# Sequence variants of a minibinder against a Capnocytophaga DUF4288 protein

The target is a DUF4288 domain-containing protein from Capnocytophaga.

Target sequence: MNYYIALVLLETENLVSKVKTYDETTLSIKAFSVEQARELAIKYGKSCEANYKNGLGEDITIHFKQLIDVNQYLRDEYQDSVLELYSRHFEDLNSYSNFEKLYSK

Starting binder sequence: GSLSLDEVEDIFGENLSDLAQKAHDEIYAALRANPDLTEDDAEDIASDVLMDFADDVAEEYGVDDTSNLEAMVEVMLAGMLRVIRNALAAR

A model of the two together, with the target as the first chain:
Amino acid sequence: MNYYIALVLLETENLVSKVKTYDETTLSIKAFSVEQARELAIKYGKSCEANYKNGLGEDITIHFKQLIDVNQYLRDEYQDSVLELYSRHFEDLNSYSNFEKLYSK
Amino acid sequence: GSLSLDEVEDIFGENLSDLAQKAHDEIYAALRANPDLTEDDAEDIASDVLMDFADDVAEEYGVDDTSNLEAMVEVMLAGMLRVIRNALAAR
């Protein structure tokens, strides 16, 4: 069994206002191959999909947008700690694309 | 009885939108009572909603070993991060 880090993009849309927001979620995955890790990441992204109404009665939908990346990670560099899942929030896809192109300061 | 992980996944998945709705409503109500509600506070509220549902499932299905239900609550809580943040953004 190997360990993988996967990045999944989720989209939330307010169907009344048409506002869309984005969350990039980092996953730690145990799998036998990168192919299996990709399948598990997609399954997780789809398991996050939901529909509900906000406090104003507006329909909100959360949708799996895409799998960003999957890379093998060596677990032996971690002690017995809980892995923190990192999530980035983007106001729209253009903001995400511009962030992706920039070097960290 | 007992429930396999696949059965637990199906039960929670069939109820995900209802659970998301309940978590949102309780967080929204808590925000009206305390505008300084933190994300950690909201996560606790969502966790309670999920744990209450897991308890109801355990009772309904006569589950003695709740380890799969508890594991699914952790997965679903992580998956509800968007619901939590959307509720807080509505303040």

All structures and binding outcomes here are predicted from modelled interfaces, not measured.

## 1. L81A

Binder L81, in helix 3, makes no lasting contact with the target. What does shortening it to alanine do?

Result: The modelled interface improves greatly, and this variant becomes the parent sequence. A81 also lacks a steady contact, while binder L16 moves from target A50 to S47. The contacts do not explain so large a gain.

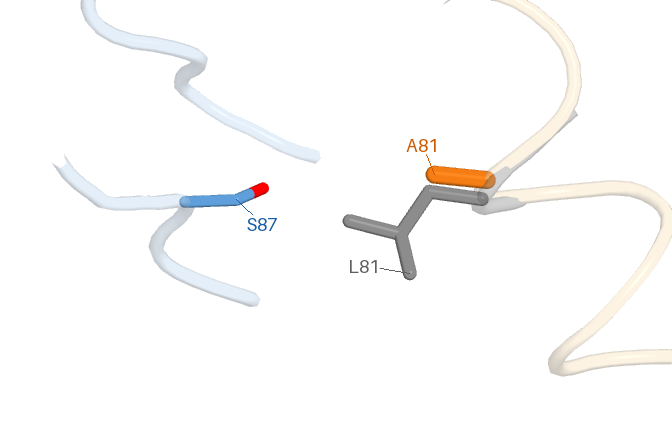
L81A near target S87, with the old side chain gray, the new one orange and the target blue. In every panel, a dashed line is a polar contact in that particular model; the description keeps to bonds found in a majority of the models.

## 2. E9I

In helix 1, binder E9 packs against target K43 and forms a salt bridge with it. How does isoleucine compare?

Result: The variant is predicted to bind far worse and has no reliable pose. Losing the charge pair probably matters in this parent sequence.

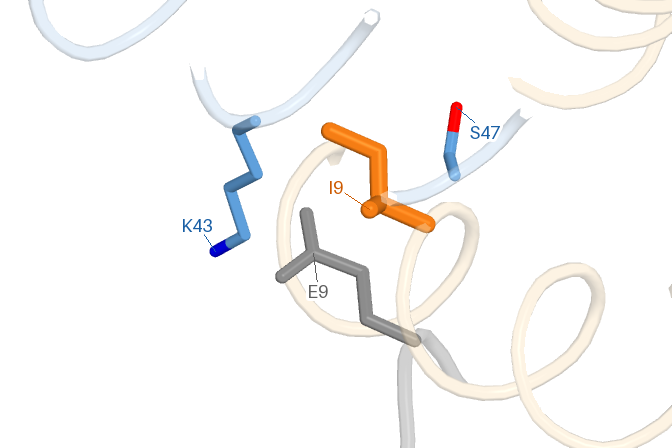
E9I beside target K43 and S47.

## 3. G79Y

Binder G79, in helix 3, hydrogen-bonds through its backbone to target Y44. What follows from adding a tyrosine ring?

Result: The modelled interface deteriorates sharply, leaving the binder's placement uncertain. The ring may lack room where the helix approaches the target.

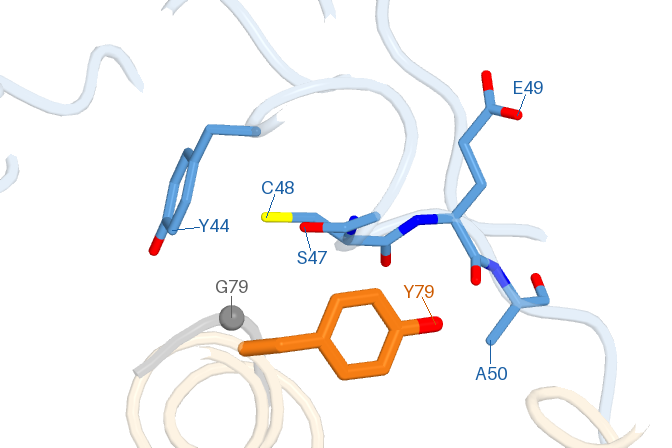
G79Y laid onto the parent's pose, near target Y44, S47 and C48.

## 4. E9A+V75N+V83A

Binder E9 pairs with target K43, while V75 and V83 in helix 3 rest against target Y44 and Y52, respectively. What if all three change?

Result: These mutations are expected to hurt badly, and no dependable pose emerges. Losing both a charge and hydrophobic packing is a plausible cause, though no single mutation can be blamed.

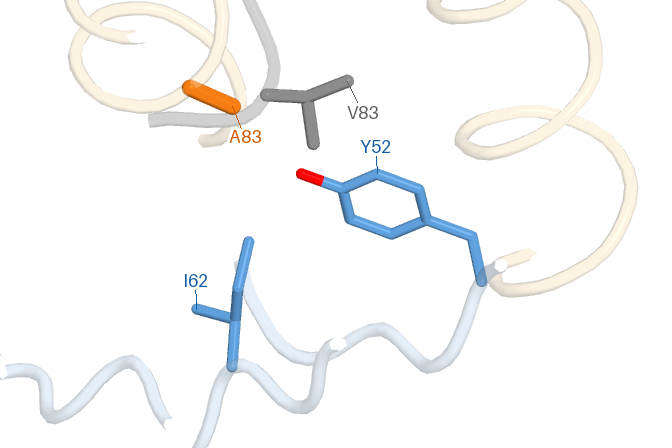
V83A laid onto the parent's pose, near target Y52 and I62.

## 5. S17Y+H24Q

In helix 1, binder S17 hydrogen-bonds to the backbone of target N51, and binder H24 lies against target Y52 and N54. How do tyrosine and glutamine fare?

Result: Predicted binding is much worse, with no trustworthy placement. Tyrosine may be too large to reproduce serine's bond, and glutamine lacks histidine's ring for packing.

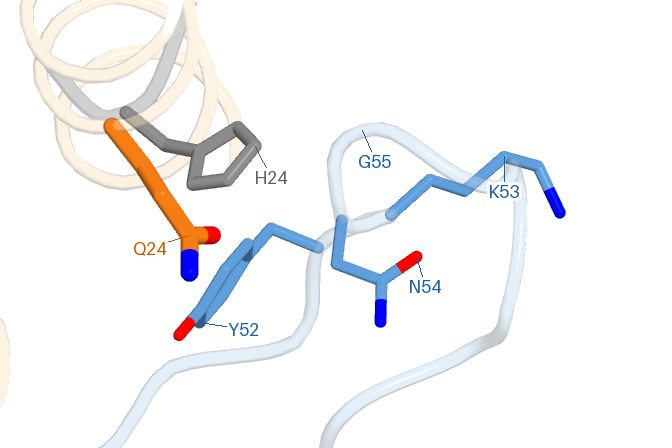
H24Q laid onto the parent's pose, near target Y52, N54 and G55.

## 6. Y28S+V83S

Binder Y28, in helix 1, covers target G55, and binder V83 meets target Y52. What does serine do at both sites?

Result: The modelled interface deteriorates severely, and the pose is unresolved. Small, polar serines probably give up packing at one or both sites.

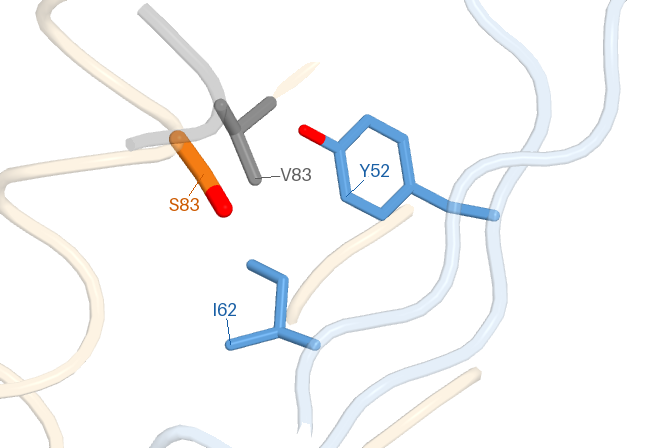
V83S beside target Y52 and I62.

## 7. L16F+Y28F+A78V

Binder L16 and Y28, in helix 1, touch target S47 and G55, respectively. In helix 3, the backbone of binder A78 hydrogen-bonds to target Y44. What do these hydrophobic replacements change?

Result: Predicted binding is about the same, so the parent sequence stays. F16 lies against target C48, E49 and A50, V78 only grazes target Y44, and binder S17 loses its packing against target N51. F28 still covers target G55, suggesting that this contact needs no hydroxyl.

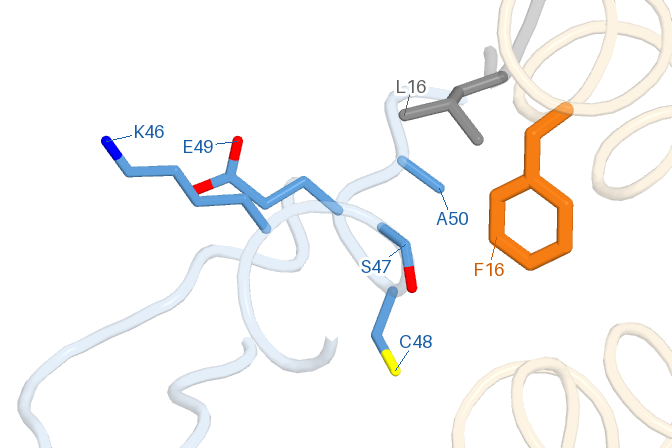
L16F beside target S47, C48, E49 and A50.

## 8. L16R+Q21E+G79N

Binder L16 touches target S47, and binder G79 bonds to target Y44. Binder Q21, in helix 1, packs against target Y52 and K53 and hydrogen-bonds to the latter's backbone. How are two charges and an amide received?

Result: The variant is predicted to bind far worse and cannot be placed reliably. Crowding at position 79 would fit variant 3, but either new charge could contribute.

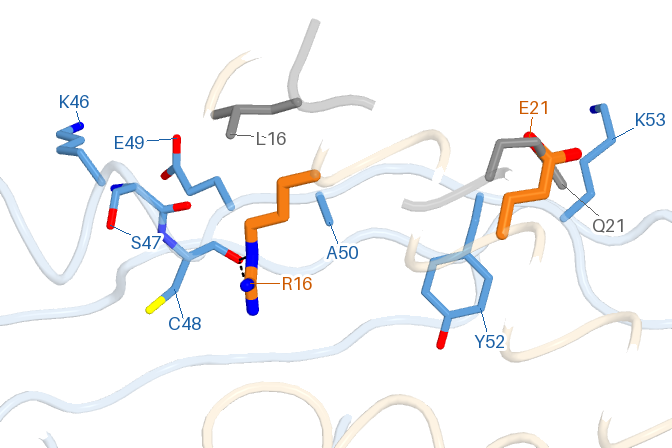
L16R+Q21E near target S47, Y52 and K53.

## 9. E9I+L16A+A90L

Binder E9 pairs with target K43, and binder L16 touches target S47. A90, near the end of helix 3, has no regular partner. What does this combination do?

Result: The modelled interface improves, and all three mutations join L81A in the parent sequence. L90 reaches target N54 and L56, A16 makes only glancing contacts, and binder A20 now meets target Y52. I9 packs against target K43, which forms salt bridges with binder D6 and D10. These added contacts may explain why E9I is tolerated here though not alone.

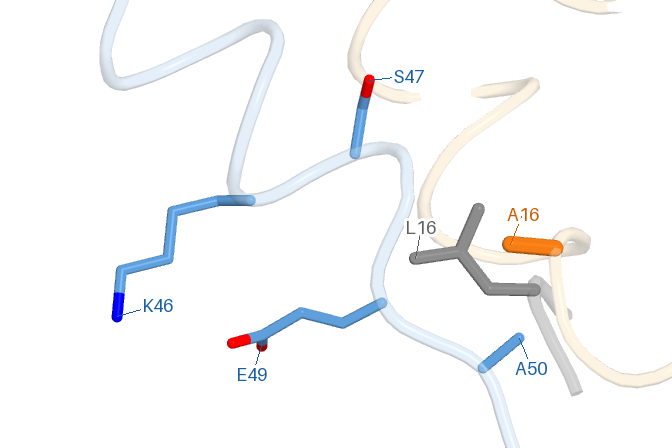
L16A beside target S47, E49 and A50.

## 10. G13N+S17E+A20H

Along helix 1, binder G13 grazes target S47, S17 contacts target A50 and the N51 backbone, and A20 meets target Y52. What happens when all three grow?

Result: The combination is expected to hurt greatly. N13 has no steady partner, E17 only brushes target N51, and H20 lies against target A50. The binder shifts, gaining a hydrogen bond from its R82 to target Y44 but losing its contacts with target K43. The added bulk probably displaces helix 1.

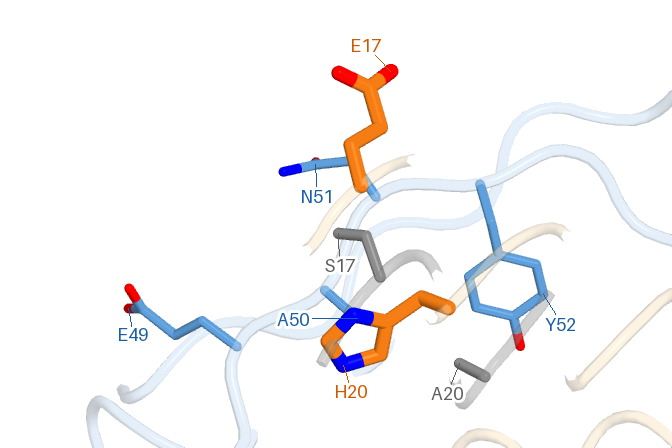
S17E+A20H near target A50, N51 and Y52.

## 11. S17A+R82K

Binder S17 bonds to the target's N51 backbone. Binder R82, in helix 3, packs against target L10 and I62 and forms a salt bridge with target D23. How do two conservative mutations compare?

Result: Predicted binding worsens sharply, with no clear pose. Alanine lacks serine's hydrogen-bonding hydroxyl, a possible cause, although lysine's effect cannot be separated.

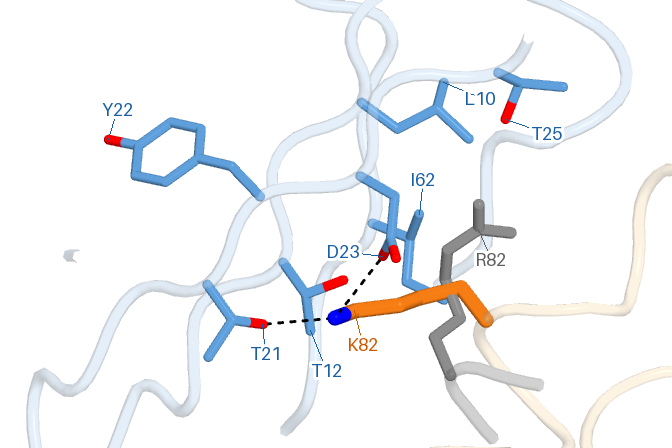
R82K among target L10, D23 and I62.

## 12. Y28T+M76L+V83L

Binder Y28 covers target G55, binder V83 meets target Y52, and M76 in helix 3 has no stable target contact. What does reshaping them do?

Result: The modelled interface deteriorates greatly, and the placement is uncertain. As in variant 6, losing the ring at 28 or valine's fit at 83 may be responsible.

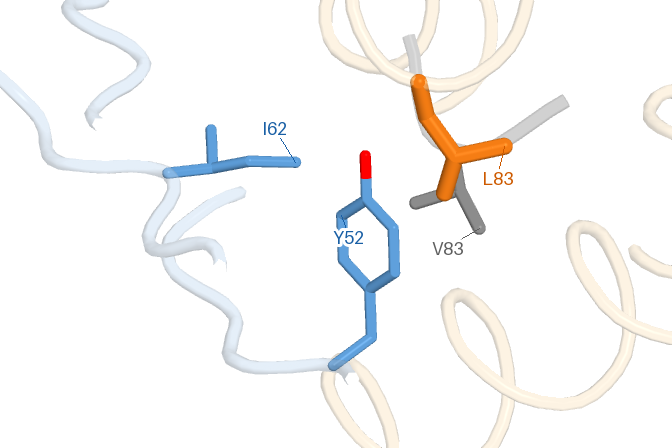
V83L beside target Y52 and I62.

## 13. A20M+Q21I+R85E

Binder A20 and Q21 both touch target Y52, and Q21 also bonds to the target's K53 backbone. Binder R85, in helix 3, forms a salt bridge with target D23. What comes of replacing them?

Result: The variant is predicted to bind much worse, without a dependable pose. E85 may repel target D23, I21 cannot form a side-chain hydrogen bond, and M20 may crowd the interface.

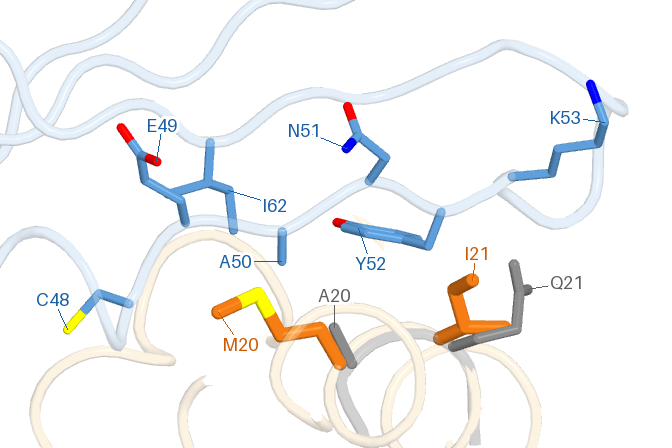
A20M+Q21I laid onto the parent's pose, near target A50, Y52 and K53.

## 14. S17L+R82L

Binder S17 and R82 make polar contacts with target N51 and D23, respectively. How does leucine behave in both places?

Result: The pair is expected to hurt severely. L17 packs against target N51, and L82 against target L10, D23 and I62, but the binder shifts and loses its contacts with target K43. Every variant replacing S17 so far fares poorly, which suggests, without isolating it, that its hydrogen bond matters.

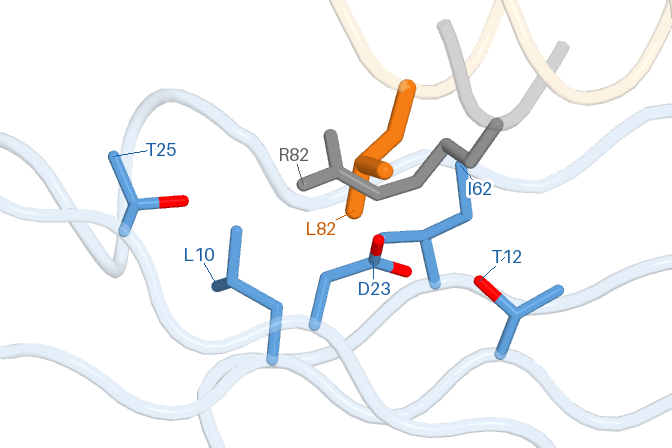
R82L among target L10, D23 and I62.

## 15. M76A+R82G

Binder M76 has no steady target partner, whereas binder R82 contacts target L10, I62 and D23. What happens when both long side chains are cut back?

Result: The modelled interface improves greatly, and both mutations enter the parent sequence. A76 only brushes target Y44, and G82 grazes target T12, D23 and Y52. Binder V75 gains packing against target L27, and binder A81 against target D23. Less bulk may let helix 3 settle closer, though neither mutation is tested alone.

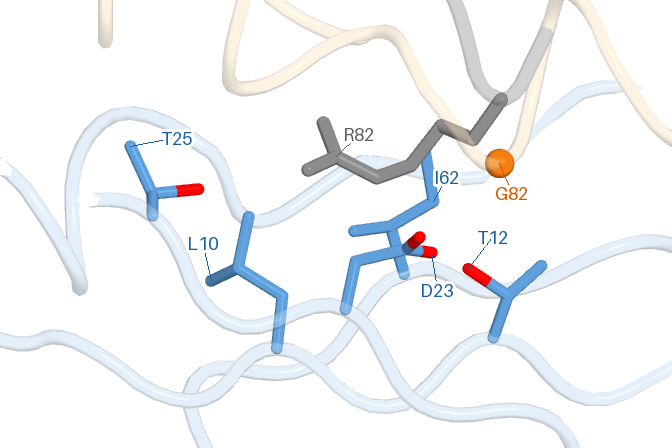
R82G near target L10, T12, D23 and I62.

## 16. G79W+R85H

Binder G79 bonds through its backbone to target Y44. Binder R85 hydrogen-bonds to target T21 and pairs with target D23. What do rings do here?

Result: The variant is predicted to bind worse. W79 packs against target C48 and I62 and bonds to the C48 backbone, while binder D6 and M72 gain contacts with target K43 and Y44, respectively. However, H85 scarcely reaches target D23, and binder A81 loses its packing there. Those losses may outweigh the gains.

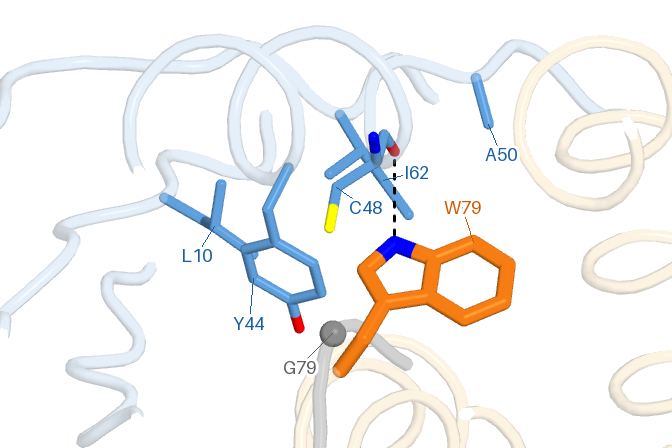
G79W among target Y44, C48 and I62.

## 17. A81I

Binder A81 now rests against target D23. Does a larger, branched side chain make a difference?

Result: The modelled interface is essentially unchanged, and the parent sequence keeps alanine. I81 also packs against target D23, so small size alone seems not to explain variant 1.

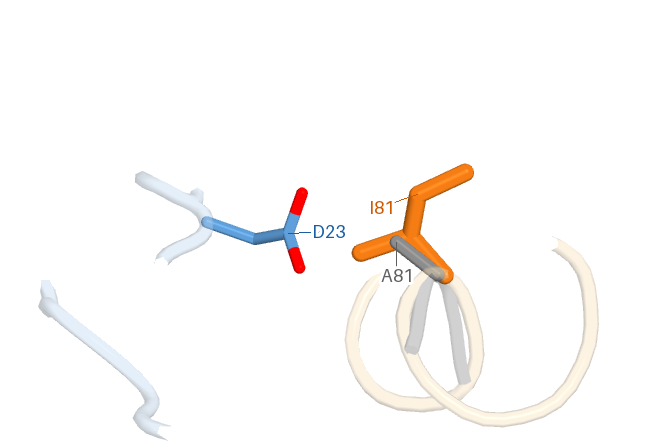
A81I beside target D23.

## What the predictions favor

The best design is variant 15, carrying E9I+L16A+M76A+L81A+R82G+A90L. It has a confidently modelled interface and is predicted to bind far better than the starting binder.

Final binder sequence: GSLSLDEVIDIFGENASDLAQKAHDEIYAALRANPDLTEDDAEDIASDVLMDFADDVAEEYGVDDTSNLEAMVEVALAGMAGVIRNALALR

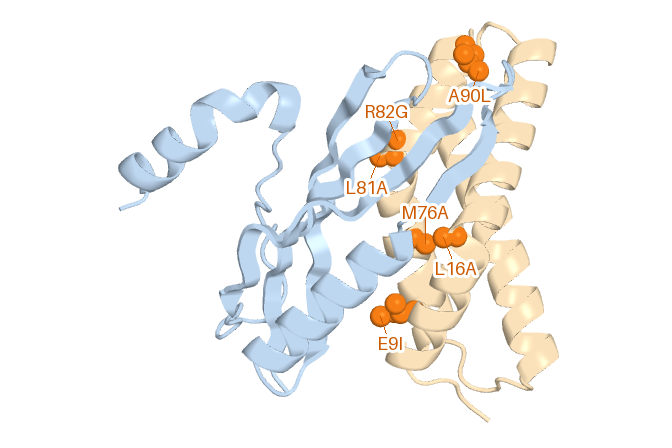
The final complex, with the target pale blue, the binder pale orange and side chains that differ from the start as orange spheres.

On binder helix 1, the predictions favor acidic D6 and D10 with nonpolar I9 around target K43. Polar S17, Q21 and H24 hydrogen-bond to the target backbone at N51, K53 and G55. A small residue suits position 20 beside target Y52, and an aromatic ring at 28 covers target G55.

On helix 3, they favor hydrophobic packing: V75 against target L27 and Y44, V83 against target Y52, and L90 against target N54 and L56. Positive R85 engages target T21 and D23. Glycine is preferred at 79, small A76 and G82 are favored as a pair, and position 81 accepts alanine or isoleucine.

The predictions argue against replacing binder S17, Q21, V83 or R85, enlarging A20 or G79, removing the ring at 28, or leaving target K43 without an acidic partner. Most of these cautions rest on combined mutations, so each position's share remains uncertain.